# Tuning a minibinder against a Mycobacteriaceae transposase

A tyrosine on a β-strand, flanked by threonines, is the most distinctive residue of this site on a transposase from Mycobacteriaceae. The binder is a 79-residue miniprotein. All structures here are models, so read every effect on binding as a prediction rather than a measurement.

Target sequence, possibly one domain of the protein: MTTTDERHEISQLAESGGWLHRDVDRVDVYQRGANRIRVVWQGADTISGATLYQDDIMTTYTRELATLNGWLKR

Starting binder: SLEVLKIEEGLYLFVYETEKGGYPILAALREKGDTYILVAAPKGSFKKRFKTKEDALAEVEKNKAELEAEAKRLEAAAQ

Backbone model:
């Protein structure tokens, strides 16, 4: 893990919170119970955005990395 | 306030901005082939197809008051 790879740091946070992880290209999908988070990365350090799903229904969107961190820590 | 965000090619979200940095999703517009599918959230209260993006955006504007009222109900329920 490096301090310049935010995408990797997010994946470590998710792993520690018990989130299952899938990825294709610049998209990470994290799943824990009824919650799913789809993250679109712009490079390794910036998100284009993240979408929160509950029971397969899109509920919330963010472009802020801090908000994504909050979702993963809940 | 109600905002429109393009989050990827062919996908637009109609969101309600909150002070917590999250955007409750009130409706989504997805390009599918040569049509646009508008689905109001939460729970898909209506779903309509349009030939153009402009027509779909006009439908959202027509329903803006209902969408904003729903956003306020969702925000209050999350207290």
């Amino acid at each position: 893990m490096t301090t310049t790879d935010e995408r990797h740091e997010i994946s470590q946070l998710a792993e520690s919170g018990g989130w299952l992880h899938r990825d294709v290209d610049r998209v990470d999908v994290y799943q824990r119970g009824a919650n799913r988070i789809r993250v679109v990365w712009q490079g390794a350090d910036t998100i284009s955005g993240a979408t929160l799903y509950q029971d397969d229904i899109m509920t919330t969107y963010t472009r802020e990395l801090a908000t994504l961190n909050g979702w993963l820590k809940r | 306030s109600l905002e429109v965000l393009k989050i990827e090619e062919g996908l637009y979200l109609f969101v309600y901005e909150t002070e917590k940095g999250g955007y409750p999703i009130l409706a989504a517009l997805r390009e599918k082939g040569d049509t646009y599918i508008l689905v109001a959230a939460p729970k898909g209260s209506f779903k309509k197809r349009f030939k153009t993006k402009e027509d779909a955006l006009a439908e959202v504007e027509k329903n803006k008051a209902e969408l904003e009222a729903e956003a306020k109900r969702l925000e209050a329920a999350a207290q």

At the start, the binder's third strand pairs with the target strand through backbone hydrogen bonds, from binder Y23 to target Y61 and from binder I25 to target T59. Binder L5, I7, L13, Y23 and I25 gather around target Y61. Binder E8 forms a salt bridge with target R38, and the backbone of binder G21 hydrogen bonds to target T62.

Each step mutates the current lead, meaning the best design so far.

## Step 1: L5E

L5E ranks worse than the starting design. Binder L5, on the first strand, rests against target Y61, and with glutamate there the binder has no reliable placement. A carboxylate is probably a poor substitute for leucine beside an aromatic ring, since it is costly to shield from water. The starting design remains the current lead.

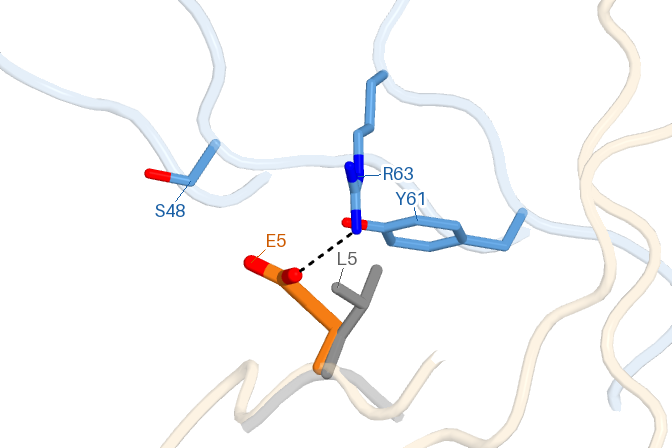
L5E near target S48, Y61 and R63, with the old binder overlaid on the new pose, the old side chain in gray, the new one in orange and target residues in blue. These views use one predicted model apiece and draw its polar contacts as dashes; the text counts only contacts that most of the models share.

## Step 2: A41P

A41P comes out ahead in the prediction. The alanine, in a binder loop, has no consistent target contact, while proline just grazes target I57. So light a touch explains little, but proline restricts the backbone and may hold the loop in a useful shape. A41P is carried forward.

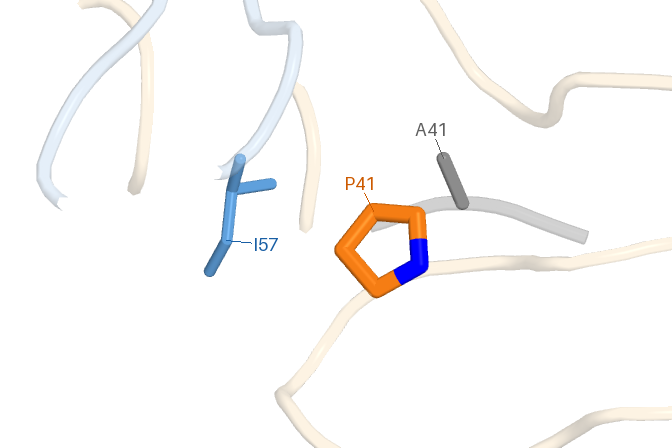
A41P beside target I57.

## Step 3: G21S, I25L and E61K

Together, G21S, I25L and E61K give a far poorer predicted binder. In the current lead, loop residue G21 bonds to target T62, I25 lies across target M58 through Y61, and the binder's helical E61 has no steady partner. The mutant finds no convincing pose. Reshaping the central I25 is a plausible cause, though this step cannot separate the three mutations. None is kept.

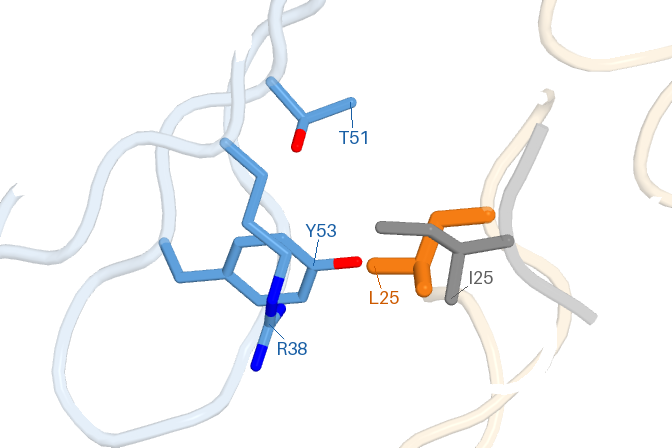
I25L with target R38, T51 and Y53, the old binder overlaid on the new pose.

## Step 4: Y23V and K43D

With Y23V and K43D, predicted affinity decreases sharply. Binder Y23 meets target Y61 with both backbone and side chain, whereas loop residue K43 has no stable contact. After the change, the binder's position is uncertain. Valine suits a strand but may be too small to replace the ring, and the charge reversal could also contribute. Both are dropped.

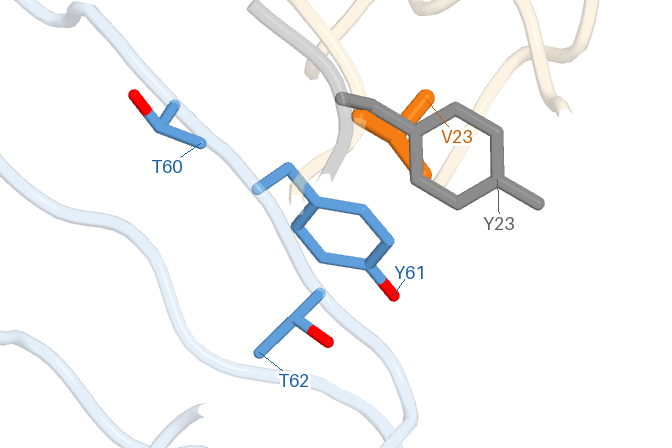
Y23V alongside target T60, Y61 and T62.

## Step 5: G22D and K53L

The pair G22D and K53L ranks better. On the third strand, binder G22 only brushes target T60 and Y61, while aspartate sits against T60 and hydrogen bonds to T67 in a target helix. Backbone bonds from binder G21 to target T62 and from binder A78 to target R74 disappear.

Binder helix position 53 has no steady contact before or after, so the new polar side chain at 22 is the likelier contributor. Both mutations join the current lead.

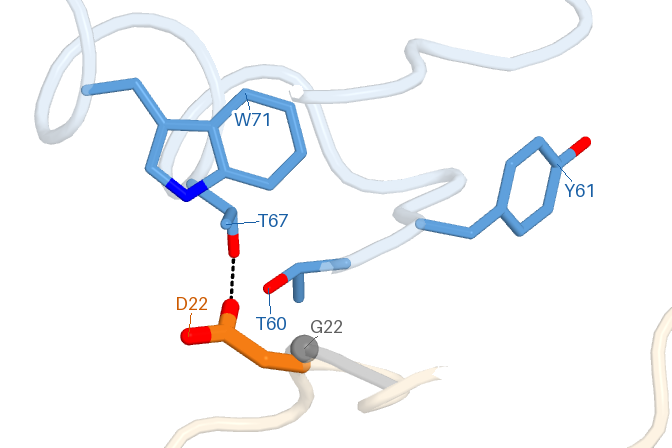
G22D among target T60, Y61, T67 and W71.

## Step 6: D22P and L38A

D22P with L38A comes out far behind in the prediction. Binder D22 had engaged target T60 and T67, and no dependable pose remains. Proline removes the hydrogen-bonding side chain and may distort the pairing strand. Binder L38, on the fourth strand, has no regular target contact, but shrinking it could loosen the fold. The current lead stands.

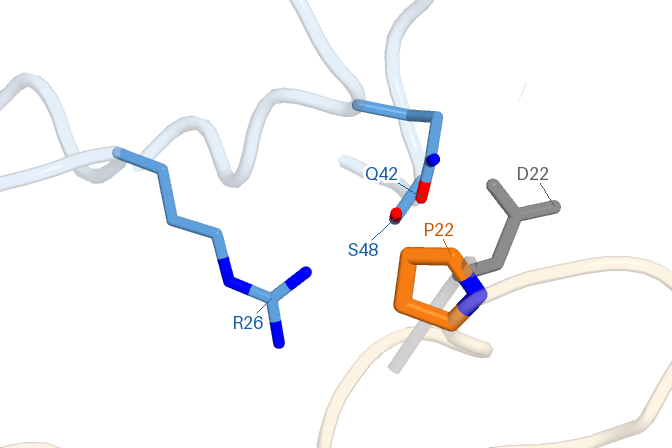
D22P with target R26, Q42 and S48, the old binder superimposed on the new pose.

## Step 7: P24G, A71R and A78L

Predicted affinity increases with P24G, A71R and A78L. From the binder helix, R71 reaches the backbone of target T59 with a hydrogen bond, where alanine had no steady contact. Binder L78 settles against target Q54, where alanine only skimmed target Q54 and R74. On the third strand, G24 keeps proline's faint contact with target T59 but not T60, and binder D22 loses its bond to target T67.

Longer side chains probably let the helix bridge the gap to the target, although no mutation is tested alone. All three are kept.

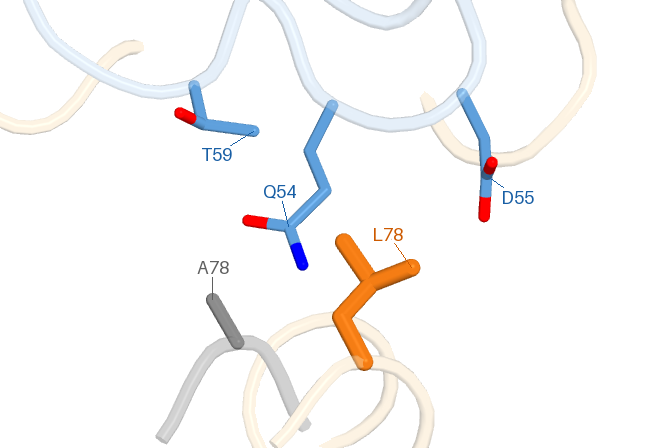
A78L near target Q54, D55 and T59, the old binder overlaid on the new pose.

## Step 8: I7F and R71Y

I7F plus R71Y ranks far worse. Binder I7 normally touches target Y61 and binder R71 bonds to the target T59 backbone, but this variant cannot be placed with confidence. Phenylalanine may crowd the cluster around Y61, and tyrosine lacks arginine's flexible reach and charge. Neither is retained.

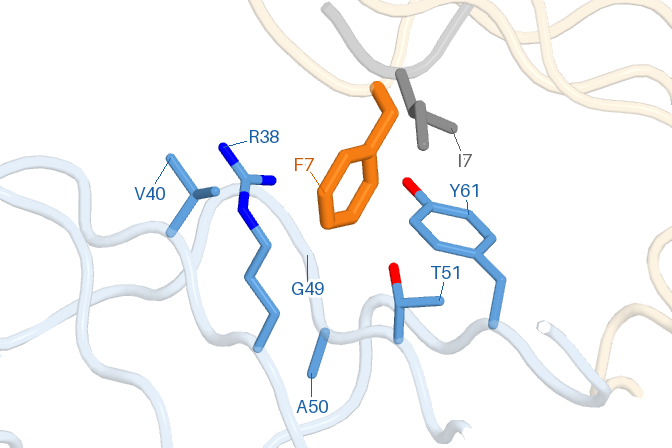
I7F with target R38, V40, T51 and Y61.

## Step 9: Y23D and L78E

Y23D and L78E make a much poorer predicted binder. The pose itself changes. Binder residue 23 leaves target Y61 and hydrogen bonds to target S48 and, through the backbone, R63. Binder residue 78 leaves target Q54 for T60, T67 and W71, bonding to T60 and W71.

Replacing two packing residues with acids probably undermines the original arrangement. New hydrogen bonds in another pose need not mean a better design, and both mutations are discarded.

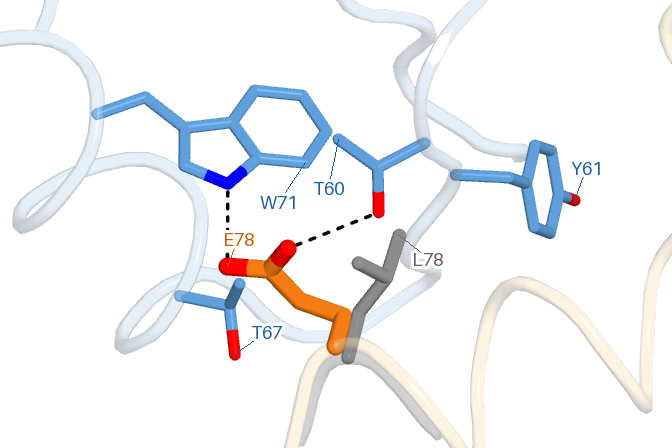
L78E with target T60, Y61, T67 and W71, the old binder superimposed on the new pose.

## Step 10: L5M, Y23M and K43M

The combination of L5M, Y23M and K43M falls far behind in the prediction. Binder M5 and M23 still lie against target Y61, and the backbone pairing at 23 survives. Binder residue 43 loses a glancing contact with target I57, while binder R71 gains a bond to target T60.

These contacts do not explain so large a drop. Flexible methionines may enclose Y61 less snugly than leucine and a rigid ring do. The current lead is unchanged.

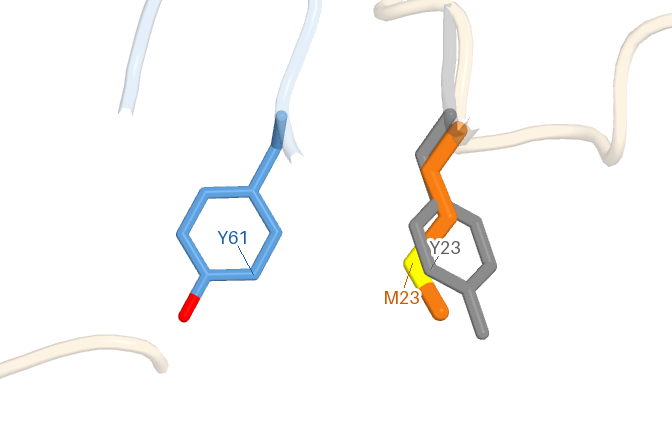
Y23M next to target Y61.

## Step 11: K6P and L74K

Predicted affinity decreases with K6P and L74K. On the binder's first strand, position 6 keeps its backbone bond to target R63, and helix position 74 still leans on target I57. Binder P41, however, loses its packing against I57. Lysine may be a less suitable neighbor for that nonpolar side chain, or proline may strain the strand. The pair is set aside.

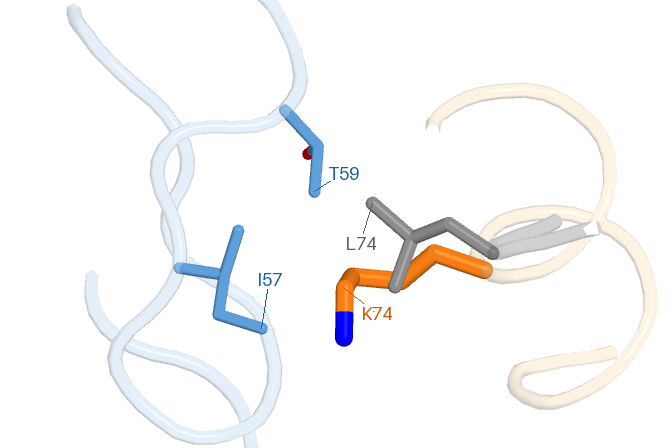
L74K beside target I57 and T59.

## Step 12: I25S and K43D

The variant carrying I25S and K43D ranks far worse. Binder I25 had spanned target M58 through Y61, while K43 only grazed target I57, and now no clear pose emerges. Small, polar serine probably leaves the center of the interface underfilled. K43D was also in step 4, however, and its share cannot be separated. Neither goes forward.

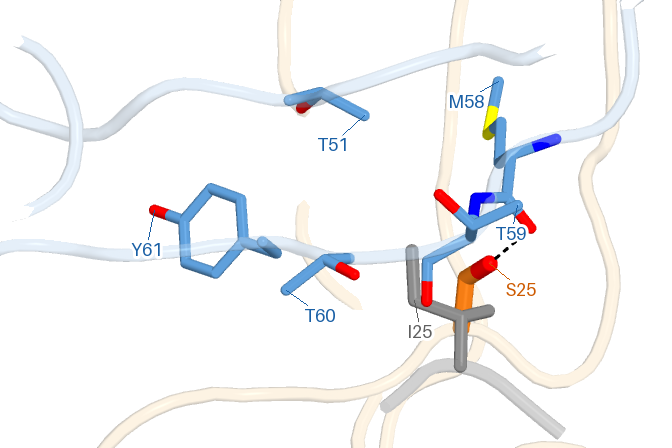
I25S with target T51 and M58 through Y61.

## Step 13: I25L

I25L alone is a far poorer predicted binder. Leucine preserves the backbone bond to target T59 and contact with M58 and T59, but no longer reaches T60 or Y61. Binder L13 picks up target M58, and binder P41 loses target I57.

Leucine and isoleucine have the same atoms, so this isolated change points to shape. Isoleucine branches at the β-carbon, which favors strands and apparently fits this surface. I25L could therefore account for much of the drop in step 3. Isoleucine stays.

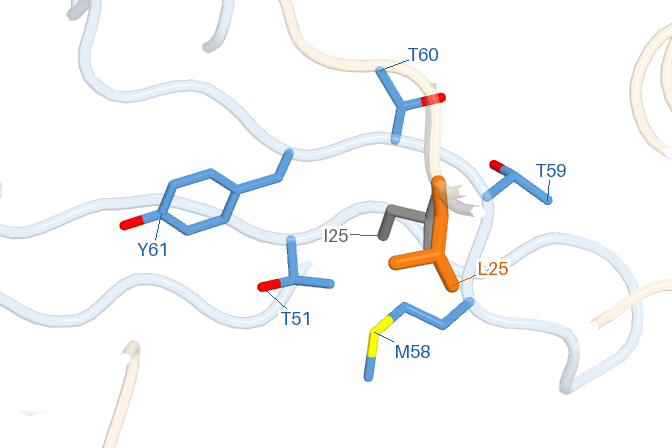
I25L alongside target T51 and M58 through Y61.

## Step 14: I25T and Q79S

With I25T and Q79S, the design comes out far behind in the prediction. Its pose is unresolved. The binder's terminal Q79 has no lasting target contact, which directs suspicion to the loss of I25 against target M58 through Y61. Threonine is also β-branched but is smaller and polar, suggesting that branching alone is insufficient. Both mutations are dropped.

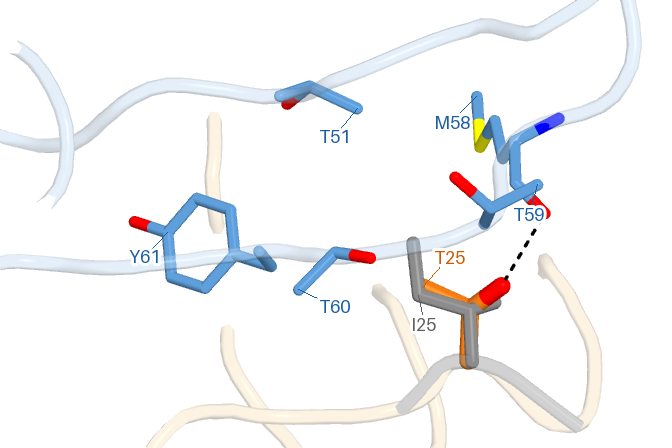
I25T near target T51 and M58 through Y61.

## Step 15: L5K, L13R and D22N

Predicted affinity decreases steeply with L5K, L13R and D22N. Binder L5 and second-strand L13 had flanked target Y61, with D22 against target T60, and the mutant has no trustworthy pose. Two positive charges in a nonpolar cluster seem more disruptive than the modest change to asparagine, echoing step 1. The current lead carries on without them.

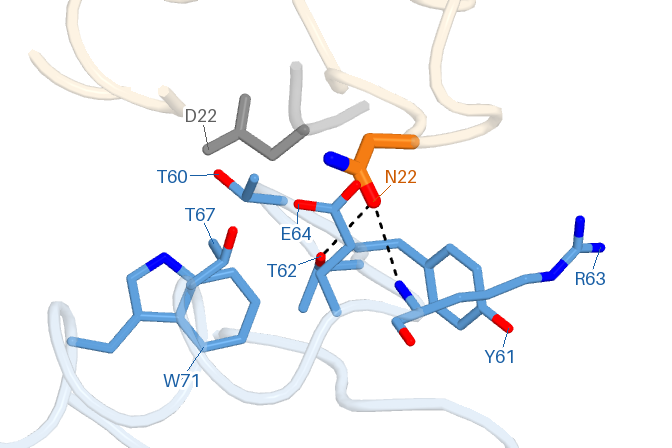
D22N with target T60 through E64, T67 and W71.

## Step 16: D22Q and G44P

D22Q with G44P ranks far better. Binder D22 rests on target T60, whereas glutamine lies along both T60 and T67 and hydrogen bonds to target W71. Binder G21 regains its backbone bond to target T62, and binder P41 shifts from target I57 to M58.

Glutamine's extra methylene and neutral amide plausibly suit the reach toward the target helix. Binder loop position 44 has no steady contact either way, but proline could help by stiffening the loop, so the credit cannot be assigned to one mutation. Both enter the current lead.

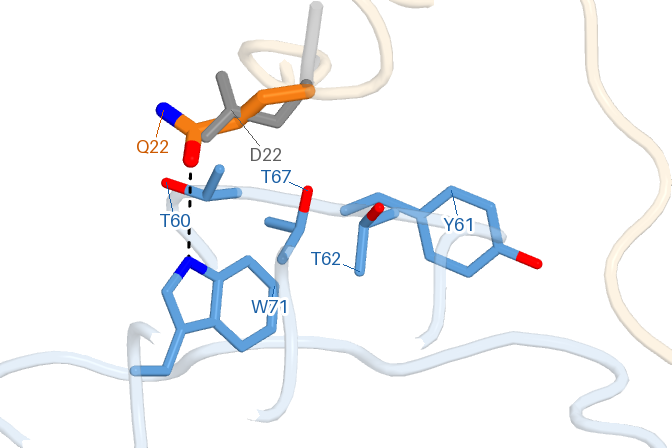
D22Q among target T60, Y61, T62, T67 and W71.

## Step 17: I25N and R71Q

I25N and R71Q yield a much poorer predicted binder. Binder I25 had covered target M58 through Y61 and binder R71 had bonded to the T59 backbone, but the mutant has no well-defined placement. Asparagine probably brings too much polarity to the center, and glutamine may fall short of arginine's reach. Neither is kept.

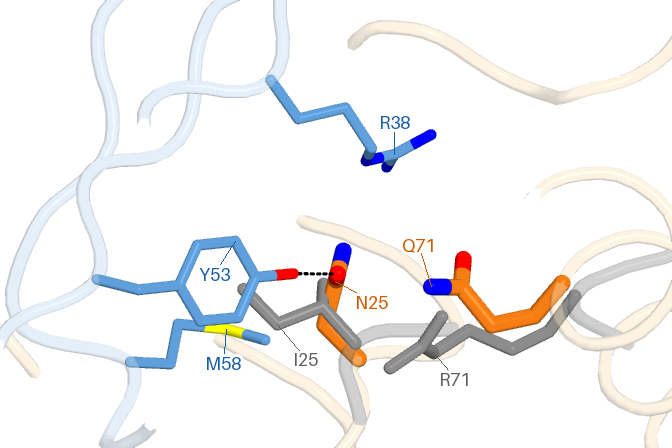
I25N and R71Q with target R38, Y53 and M58, the old binder overlaid on the new pose.

## The resulting design

The best design comes from step 16 and ranks far better than the start, with a confidently predicted interface. Relative to the starting binder, it carries G22Q, P24G, A41P, G44P, K53L, A71R and A78L.

Final binder: SLEVLKIEEGLYLFVYETEKGQYGILAALREKGDTYILVAPPKPSFKKRFKTLEDALAEVEKNKAELEAERKRLEAALQ

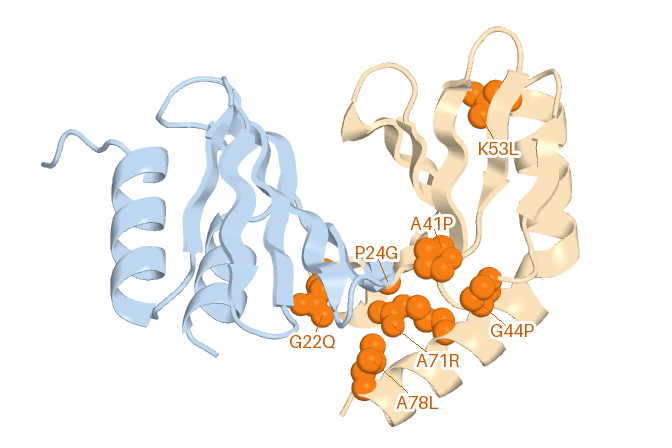
The whole final complex, with the target in pale blue, the binder in pale orange and side chains that differ from the start as orange spheres.

## What this target wants from a binder

The predictions favor a binder strand paired with target T59 and Y61, and a nonpolar cluster around the Y61 ring. On the binder, that means isoleucine at 25, tyrosine at 23 and aliphatic side chains at 5, 7 and 13. The evidence is most direct for I25 and L5, each of which was changed alone.

Around that core, the favored design uses binder Q22 to reach target T60, T67 and W71, and keeps acidic E8 opposite target R38. Its helix offers R71 to the target T59 backbone, L74 to target I57 and L78 to target Q54. Proline is favored at binder loop position 41, and possibly at 44. Apart from A41P, the gains come from grouped mutations, so their individual value is uncertain.

The predictions argue against charges in the cluster around target Y61, and against polar residues or even leucine at binder position 25. More tentatively, they disfavor losing the ring at binder position 23, adding bulk at 7, replacing arginine at 71, or putting proline at strand positions 6 and 22.